Side-chain swaps in a nanobody against bacterial cytidine deaminase

The target was a bacterial cytidine deaminase, an enzyme that converts cytidine to uridine. The site comprised its helical N-terminus, neighbouring strands and nearby loops.

Target sequence: MKNAAMAAQKNSYSPYSRHPVGAAVLDERGDVFGGCNVETAHYKGICAEGSAISAMVTAGGRKIKAVFITAPDENLCGPCGDCRQRIFEFSDEDTLIYAATRSGAIKKIFRPEDLLPHPFGPDNISVKEE

Starting nanobody: QVQLQESGGGLVQPGGSLRLSCAASGSPFHLLVVGWYRQVPGKERELVATISIGDNPNFADSARGRFTISRGNAKNTVYLQMNNLKPEDTAVYYCWSRDVVDEDLETWGQGTQVTVSS

Folding the sequences together gives this model.
């Protein structure tokens, strides 16, 4: 996971923030998917975690076992609120989120509930819309 | 820090069976690739079997068909079932793990002796 996140980070498209981020997700099958942030001039880009999750889902993965996130520098940088919701959507009770530096040094390990207490999720939506 | 403790080694006759166990601690076991290597004195350690976090086994040619590997995530334990043992299977068997999250993190157990002789 570390190597995949760091490799993806090198390809970050972040000309507006100069804030390159890499991510990797590990799915229920044991497959690893990398992603980087992709910015747009109108500020509606996709985060590194979103890119990695999209790659996972496109390949048929449905559950995140772990996320590895590489920050732009050697400081702790947790996932943004949008990414916390995206991670939660596919998380289980044993899912772990690794916040790492640009060099891949792990700064903190989160559980989904640490990042998003009392979340809105799939169980909050009625399946009947009659 | 991951710590690995092997058990189940011993003396067995040719054609016999043994089951090795390896208990892991100190890291999330479900995020480890785990397995077994063996070493004959004077030779390098060689792969016997590994099992991924998705429960996909991988075997060396010498083990395929005779050995099976499984993991019990609830017990943080990996098992090697060795059947139809031969004298050339005599070695020290090491439990091994690699962290899927940080691929630089490998851990070895202390080893357990398996001896196959008549």
């Amino acid at each position: 996971m570390k190597n995949a996140a760091m490799a993806a980070q090198k390809n970050s498209y972040s000309p507006y923030s100069r804030h390159p981020v890499g991510a990797a997700v590990l799915d229920e099958r044991g497959d690893v998917f990398g992603g980087c942030n992709v910015e747009t001039a109108h500020y509606k880009g996709i985060c590194a975690e979103g890119s990695a999750i999209s790659a996972m889902v496109t390949a048929g993965g449905r559950k995140i076992k772990a996320v590895f996130i590489t920050a732009p520098d050697e400081n702790l940088c947790g996932p943004c609120g949008d990414c916390r919701q995206r991670i939660f959507e596919f998380s289980d009770e044993d899912t772990l989120i690794y916040a790492a530096t640009r060099s891949g040094a792990i700064k903190k390990i989160f559980r989904p509930e640490d990042l998003l207490p009392h979340p809105f999720g799939p169980d909050n939506i009625s399946v009947k819309e009659e | 820090q991951v710590q690995l403790q092997e058990s189940g080694g011993g003396l067995v006759q040719p054609g016999g069976s043994l089951r090795l166990s390896c208990a892991a601690s100190g890291s999330p076991f479900h995020l480890l690739v785990v397995g077994w290597y063996r070493q004959v004195p004077g030779k390098e350690r060689e792969l016997v079997a590994t099992i991924s976090i998705g429960d996909n086994p991988n075997f060396a040619d010498s083990a395929r068909g005779r050995f099976t590997i499984s993991r019990g995530n609830a017990k943080n334990t990996v098992y090697l079932q060795m059947n139809n043992l031969k004298p050339e299977d005599t070695a020290v068997y090491y439990c091994w793990s690699r962290d899927v999250v940080d691929e630089d993190l490998e851990t070895w157990g202390q080893g357990t002796q398996v001896t196959v002789s008549s």

Numbering runs sequentially along each chain, without an antibody scheme. All structures and effects on binding came from computer prediction, not measurement.

Initially, the binder's CDR1 (Pro28, His30, Leu31) lay against target Ala66, Asp94, Leu96 and Tyr98, and CDR2 Ile53 against target Leu26 and Gly30. CDR3 residues 100 to 104 engaged the target's N-terminus, with Val101 also reaching target Phe68 and Tyr98. Each mutant was built on and compared with the reference, the best design so far. Every swap was in the binder.

Serine 52 to glycine with isoleucine 53 to threonine, both in CDR2, was predicted to stabilize the complex. Position 52 made no lasting contact either way, and Thr53 only grazed target Leu26 and Gly30, where isoleucine had packed. The contacts did not explain the gain. This mutant became the reference.

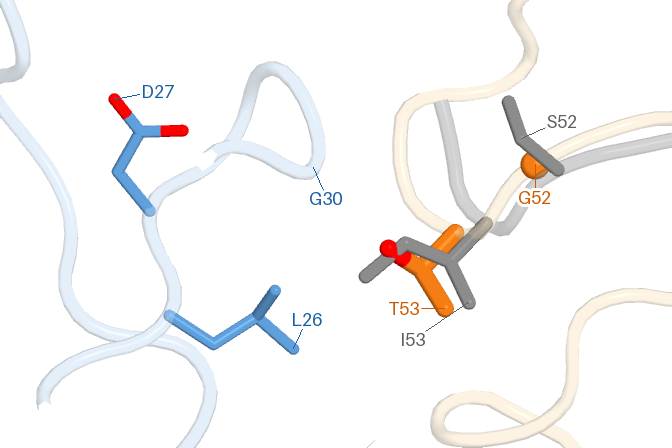
Isoleucine 53 to threonine and serine 52 to glycine near target Leu26 and Gly30, with old side chains gray, new ones orange and target residues blue. Here and below, any dashes link polar atoms that lie close in one sampled model; some don't hold up in repeat predictions, and the text doesn't count them.

Glycine 54 to glutamate in CDR2 with aspartate 104 to tryptophan in CDR3 came out far behind in the prediction. The mutant could not be placed reliably. Gly54 had skimmed the target's Glu28 to Gly30 loop, and Asp104 had formed a salt bridge with target Lys2, which uncharged tryptophan cannot make.

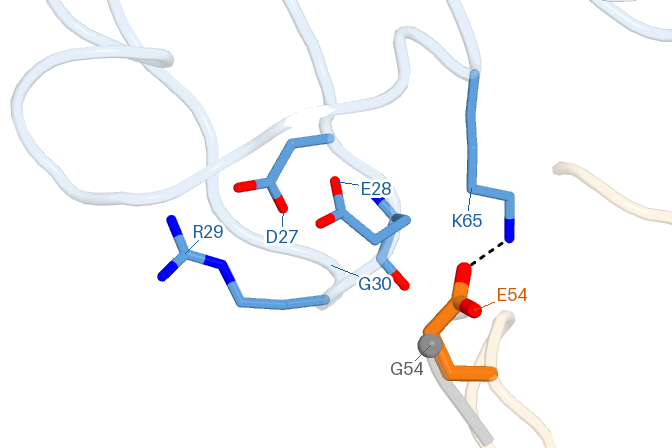
Glycine 54 to glutamate near target Glu28, Arg29, Gly30 and Lys65.

Threonine 53 to serine with aspartate 102 to tyrosine was predicted to destabilize the complex greatly. Ser53 gained a backbone hydrogen bond to target Lys65, and binder Glu103 added hydrogen bonding to target Asn3. However, Tyr102 lay against target Ile106, giving up aspartate's salt bridge with target Lys2. That loss may have outweighed the gains.

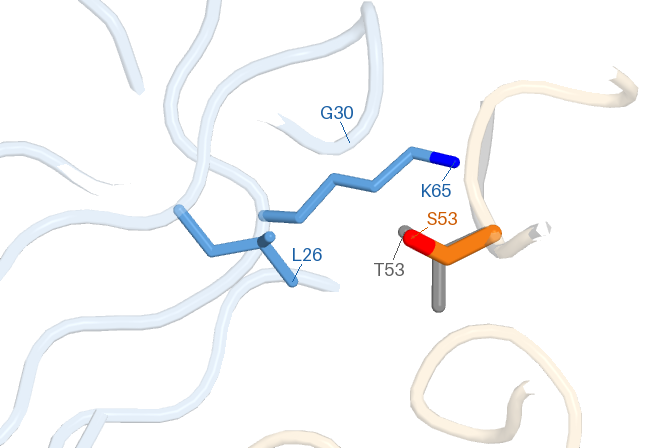
Threonine 53 to serine near target Leu26, Gly30 and Lys65.

Leucine 31 to tyrosine with glycine 54 to glutamate came out behind in the prediction. Leucine had rested on target Lys65, Ala66 and Tyr98, whereas tyrosine met Leu26 and hydrogen-bonded to the Lys65 backbone. Glu54 settled against the target's Glu28 to Gly30 loop and formed a salt bridge with Lys65. But binder Pro28 and His30 lost their contacts, suggesting that CDR1 had been displaced.

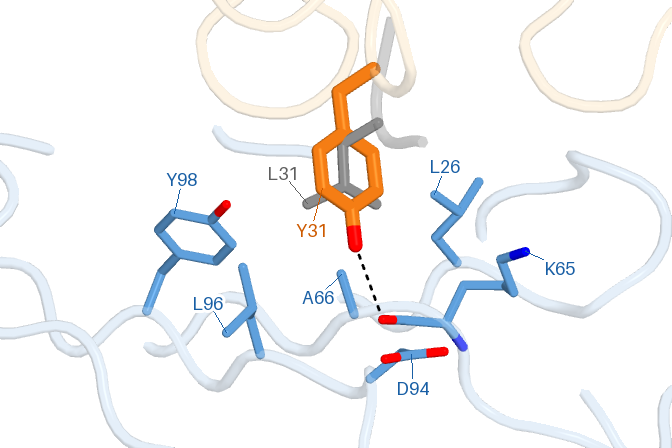
Leucine 31 to tyrosine near target Leu26, Lys65, Ala66 and Tyr98.

Valine 101 to glutamine with aspartate 102 to glutamate fell far behind in the prediction, leaving no dependable binding geometry. Glutamine put a polar group where valine had met the rings of target Phe68 and Tyr98. Glutamate kept the charge that had paired with target Lys2 but lengthened its reach. Either could have been responsible.

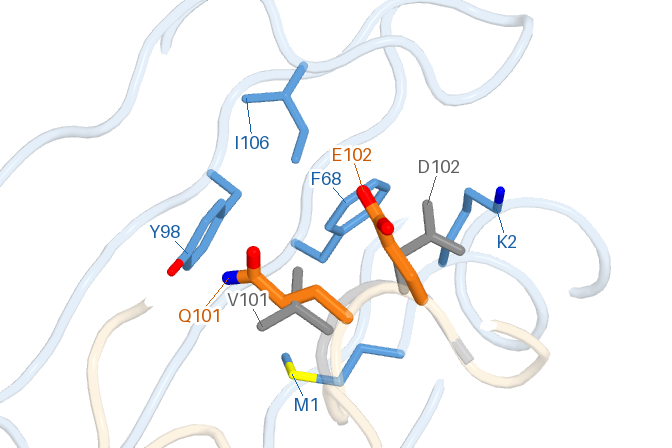
Valine 101 to glutamine and aspartate 102 to glutamate, laid onto the earlier design's pose, near target Lys2, Phe68 and Tyr98.

Glycine 54 to leucine with aspartate 104 to serine was predicted to destabilize the complex severely. Leu54 pressed against target Arg29, which glycine had only brushed, but Ser104 merely grazed target Lys2, without aspartate's salt bridge. Binder Leu31 also lost contact with target Lys65, and binder Glu103 its packing against target Met1. The missing charge was a plausible cause, though leucine's bulk could have contributed.

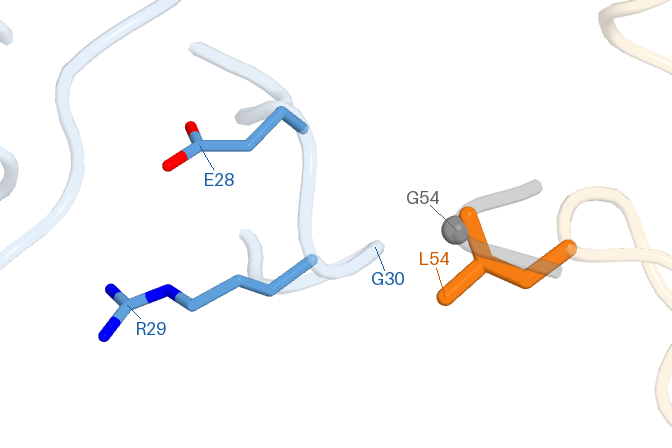
Glycine 54 to leucine near target Glu28, Arg29 and Gly30.

Glycine 54 to alanine with leucine 105 to isoleucine came out ahead in the prediction. Ala54 rested against target Arg29 in place of glycine's faint contact, while CDR3 position 105 had no persistent partner before or after. A methyl group may have filled a small gap or stiffened CDR2, although the swaps were not separated. Both were carried into the new reference.

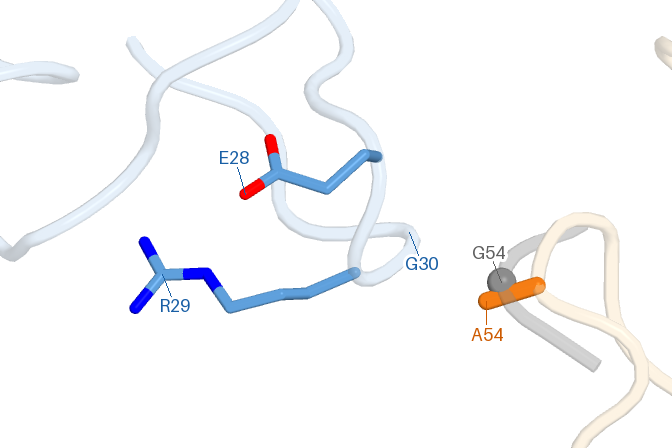
Glycine 54 to alanine near target Glu28, Arg29 and Gly30.

Leucine 31 to isoleucine with valine 101 to glycine was predicted to destabilize the complex sharply. Ile31 met target Leu96 instead of Ala66 and Tyr98. Gly101 kept the backbone hydrogen bond to target Lys2 but had no side chain to offer Phe68 and Tyr98. Uncovering this hydrophobic patch probably cost more than a new backbone bond from binder Thr53 to target Lys65 returned.

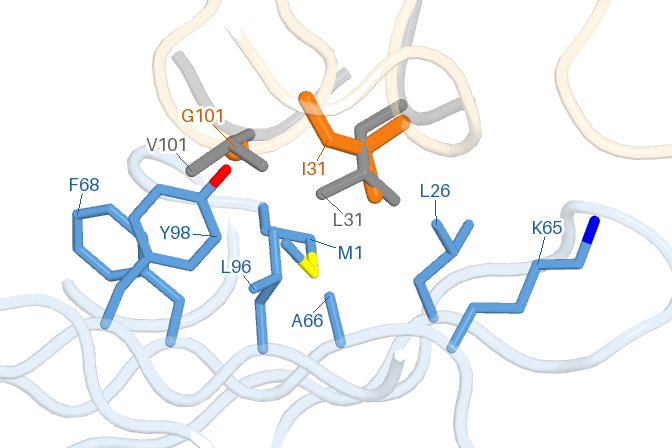
Leucine 31 to isoleucine and valine 101 to glycine near target Ala66, Phe68, Leu96 and Tyr98.

Proline 28 to tyrosine with threonine 53 to methionine came out well behind in the prediction. Tyr28 retained proline's contact with target Leu96. Met53 lay against target Leu26 and Lys65, a fuller contact than threonine's, and binder Val101 added packing with target Met1. These contacts left the large drop unexplained, although removing proline may have loosened CDR1.

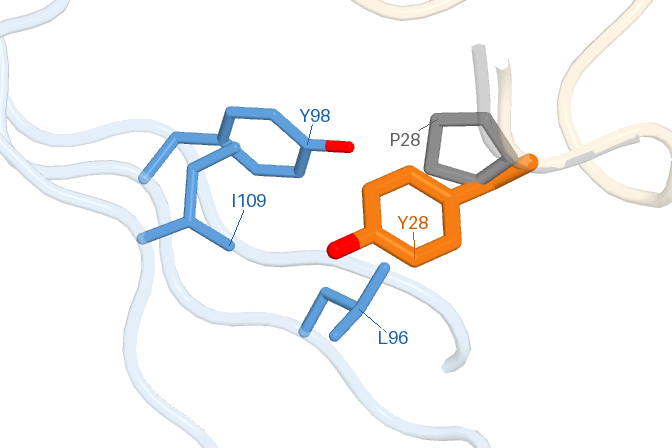
Proline 28 to tyrosine near target Leu96, Tyr98 and Ile109.

Alanine 54 to histidine with valine 101 to isoleucine was predicted to destabilize the complex substantially. His54 kept the contact with target Arg29 and added a hydrogen bond to the Glu28 backbone, while Ile101 preserved valine's contacts. Yet binder Pro28 and His30 came away from target Leu96 and Asp94. Extra bulk at either position may have tilted the nanobody.

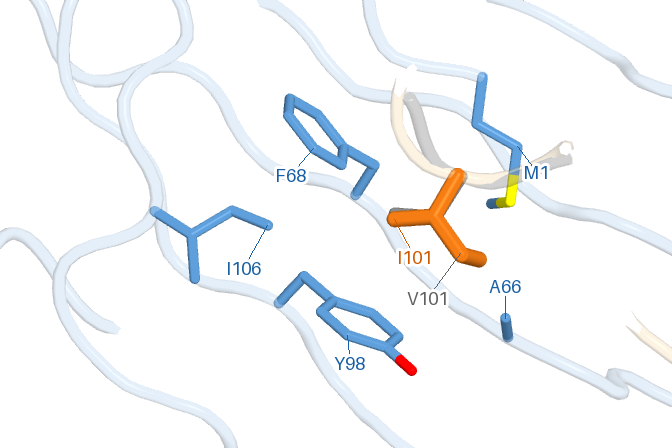
Valine 101 to isoleucine near target Met1, Phe68 and Tyr98.

Histidine 30 to alanine with valine 100 to asparagine came out behind in the prediction. His30 had lain against target Asp94 and hydrogen-bonded to its backbone, whereas alanine only brushed target Lys65. Asn100 kept the backbone bond to target Met1, and binder Thr53 gained one to Lys65. Losing histidine's hold seemed the likelier cause.

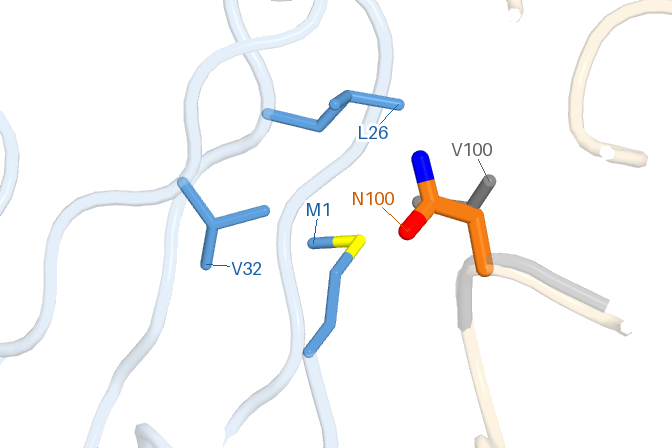
Valine 100 to asparagine near target Met1, Leu26 and Val32.

Threonine 53 to serine with glutamate 103 to tyrosine was predicted to destabilize the complex heavily. Serine, like threonine, skimmed target Leu26 and Gly30. Glu103 had hydrogen-bonded to the backbone of target Met1, Lys2 and Asn3, but tyrosine found no lasting partner, and binder Asp104 lost its salt bridge with Lys2. A carboxylate suits the exposed amide groups at the start of a helix, which probably made glutamate hard to replace.

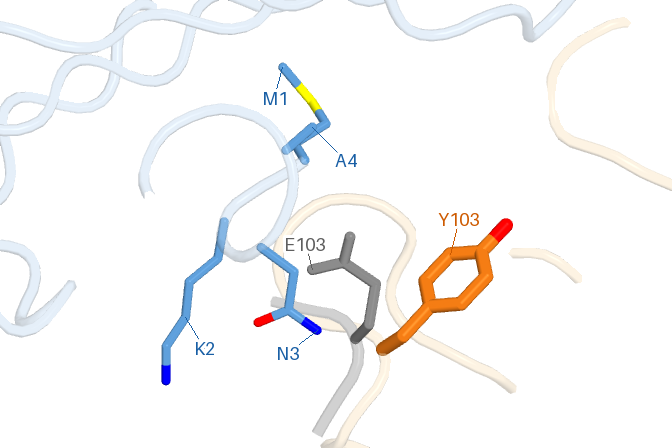
Glutamate 103 to tyrosine near target Met1, Lys2, Asn3 and Ala4.

Valine 33 to threonine in CDR1 with aspartate 55 to glycine in CDR2 came out about level in the prediction. Neither position made lasting contact with the target before or after, consistent with the lack of effect. The reference was kept.

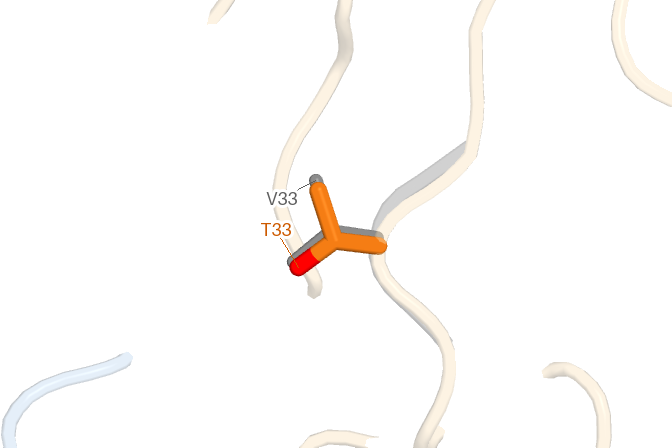
Valine 33 to threonine, with no target residue close enough to draw.

Leucine 31 to phenylalanine with aspartate 102 to asparagine came out far behind in the prediction, and the mutant's placement was uncertain. Phenylalanine brought a larger, rigid ring to leucine's spot against target Ala66 and Tyr98. Asparagine resembled aspartate in shape but lacked the charge for target Lys2. Crowding, lost charge or both may have mattered.

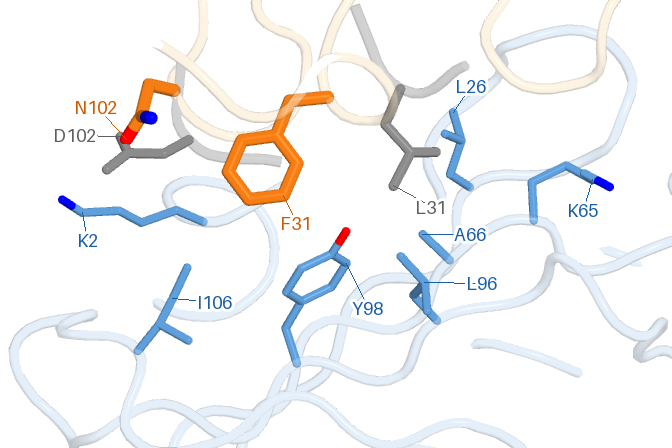
Leucine 31 to phenylalanine and aspartate 102 to asparagine near target Lys2, Ala66 and Tyr98.

Valine 100 to phenylalanine with aspartate 102 to tryptophan was predicted to destabilize the complex drastically. No trustworthy arrangement emerged. Val100 had made a backbone hydrogen bond to target Met1, and Asp102 the salt bridge with target Lys2. The rings removed that charge and may also have crowded the target's N-terminus.

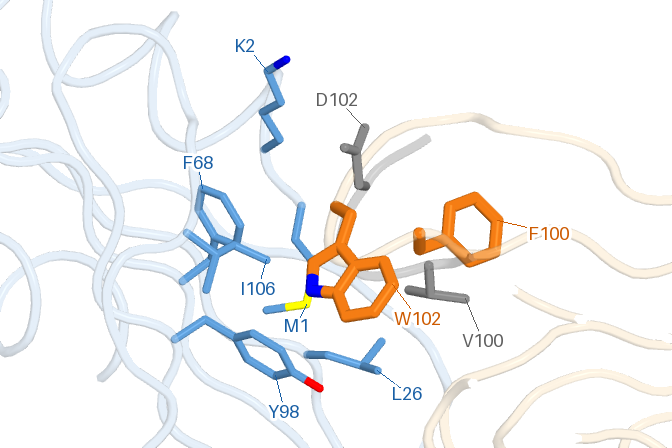
Valine 100 to phenylalanine and aspartate 102 to tryptophan near target Met1, Lys2 and Phe68.

The best design overall carried Gly52, Thr53, Ala54 and Ile105. It came out far ahead of the starting nanobody in the prediction, with a modelled interface of moderate confidence.

Final nanobody: QVQLQESGGGLVQPGGSLRLSCAASGSPFHLLVVGWYRQVPGKERELVATIGTADNPNFADSARGRFTISRGNAKNTVYLQMNNLKPEDTAVYYCWSRDVVDEDIETWGQGTQVTVSS

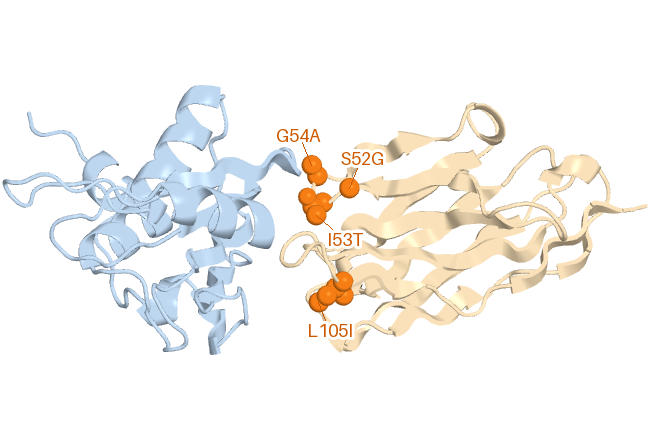
The final complex, with the target pale blue, the binder pale orange and side chains that differ from the start as orange spheres.

Because swaps came in pairs, the lessons for single positions remained inferences. The predictions favored an acidic CDR3: Asp102 and Asp104 paired with target Lys2, and Glu103 bonded to the target's N-terminal backbone, alongside backbone bonds from binder positions 100 and 101. They favored medium-sized aliphatic side chains on the hydrophobic patch, with Val101 against target Phe68 and Tyr98 and Leu31 against target Ala66 and Tyr98. They also favored keeping Pro28 on target Leu96 and His30 hydrogen-bonded to target Asp94, and a compact CDR2 with Ala54 beside target Arg29.

The changes to avoid, by these predictions, were removing CDR3's negative charges, resizing binder position 101, placing aromatic rings at binder position 31, and going beyond alanine's size at binder position 54. New contacts did not make up for losing the hold on the target's N-terminus or hydrophobic patch.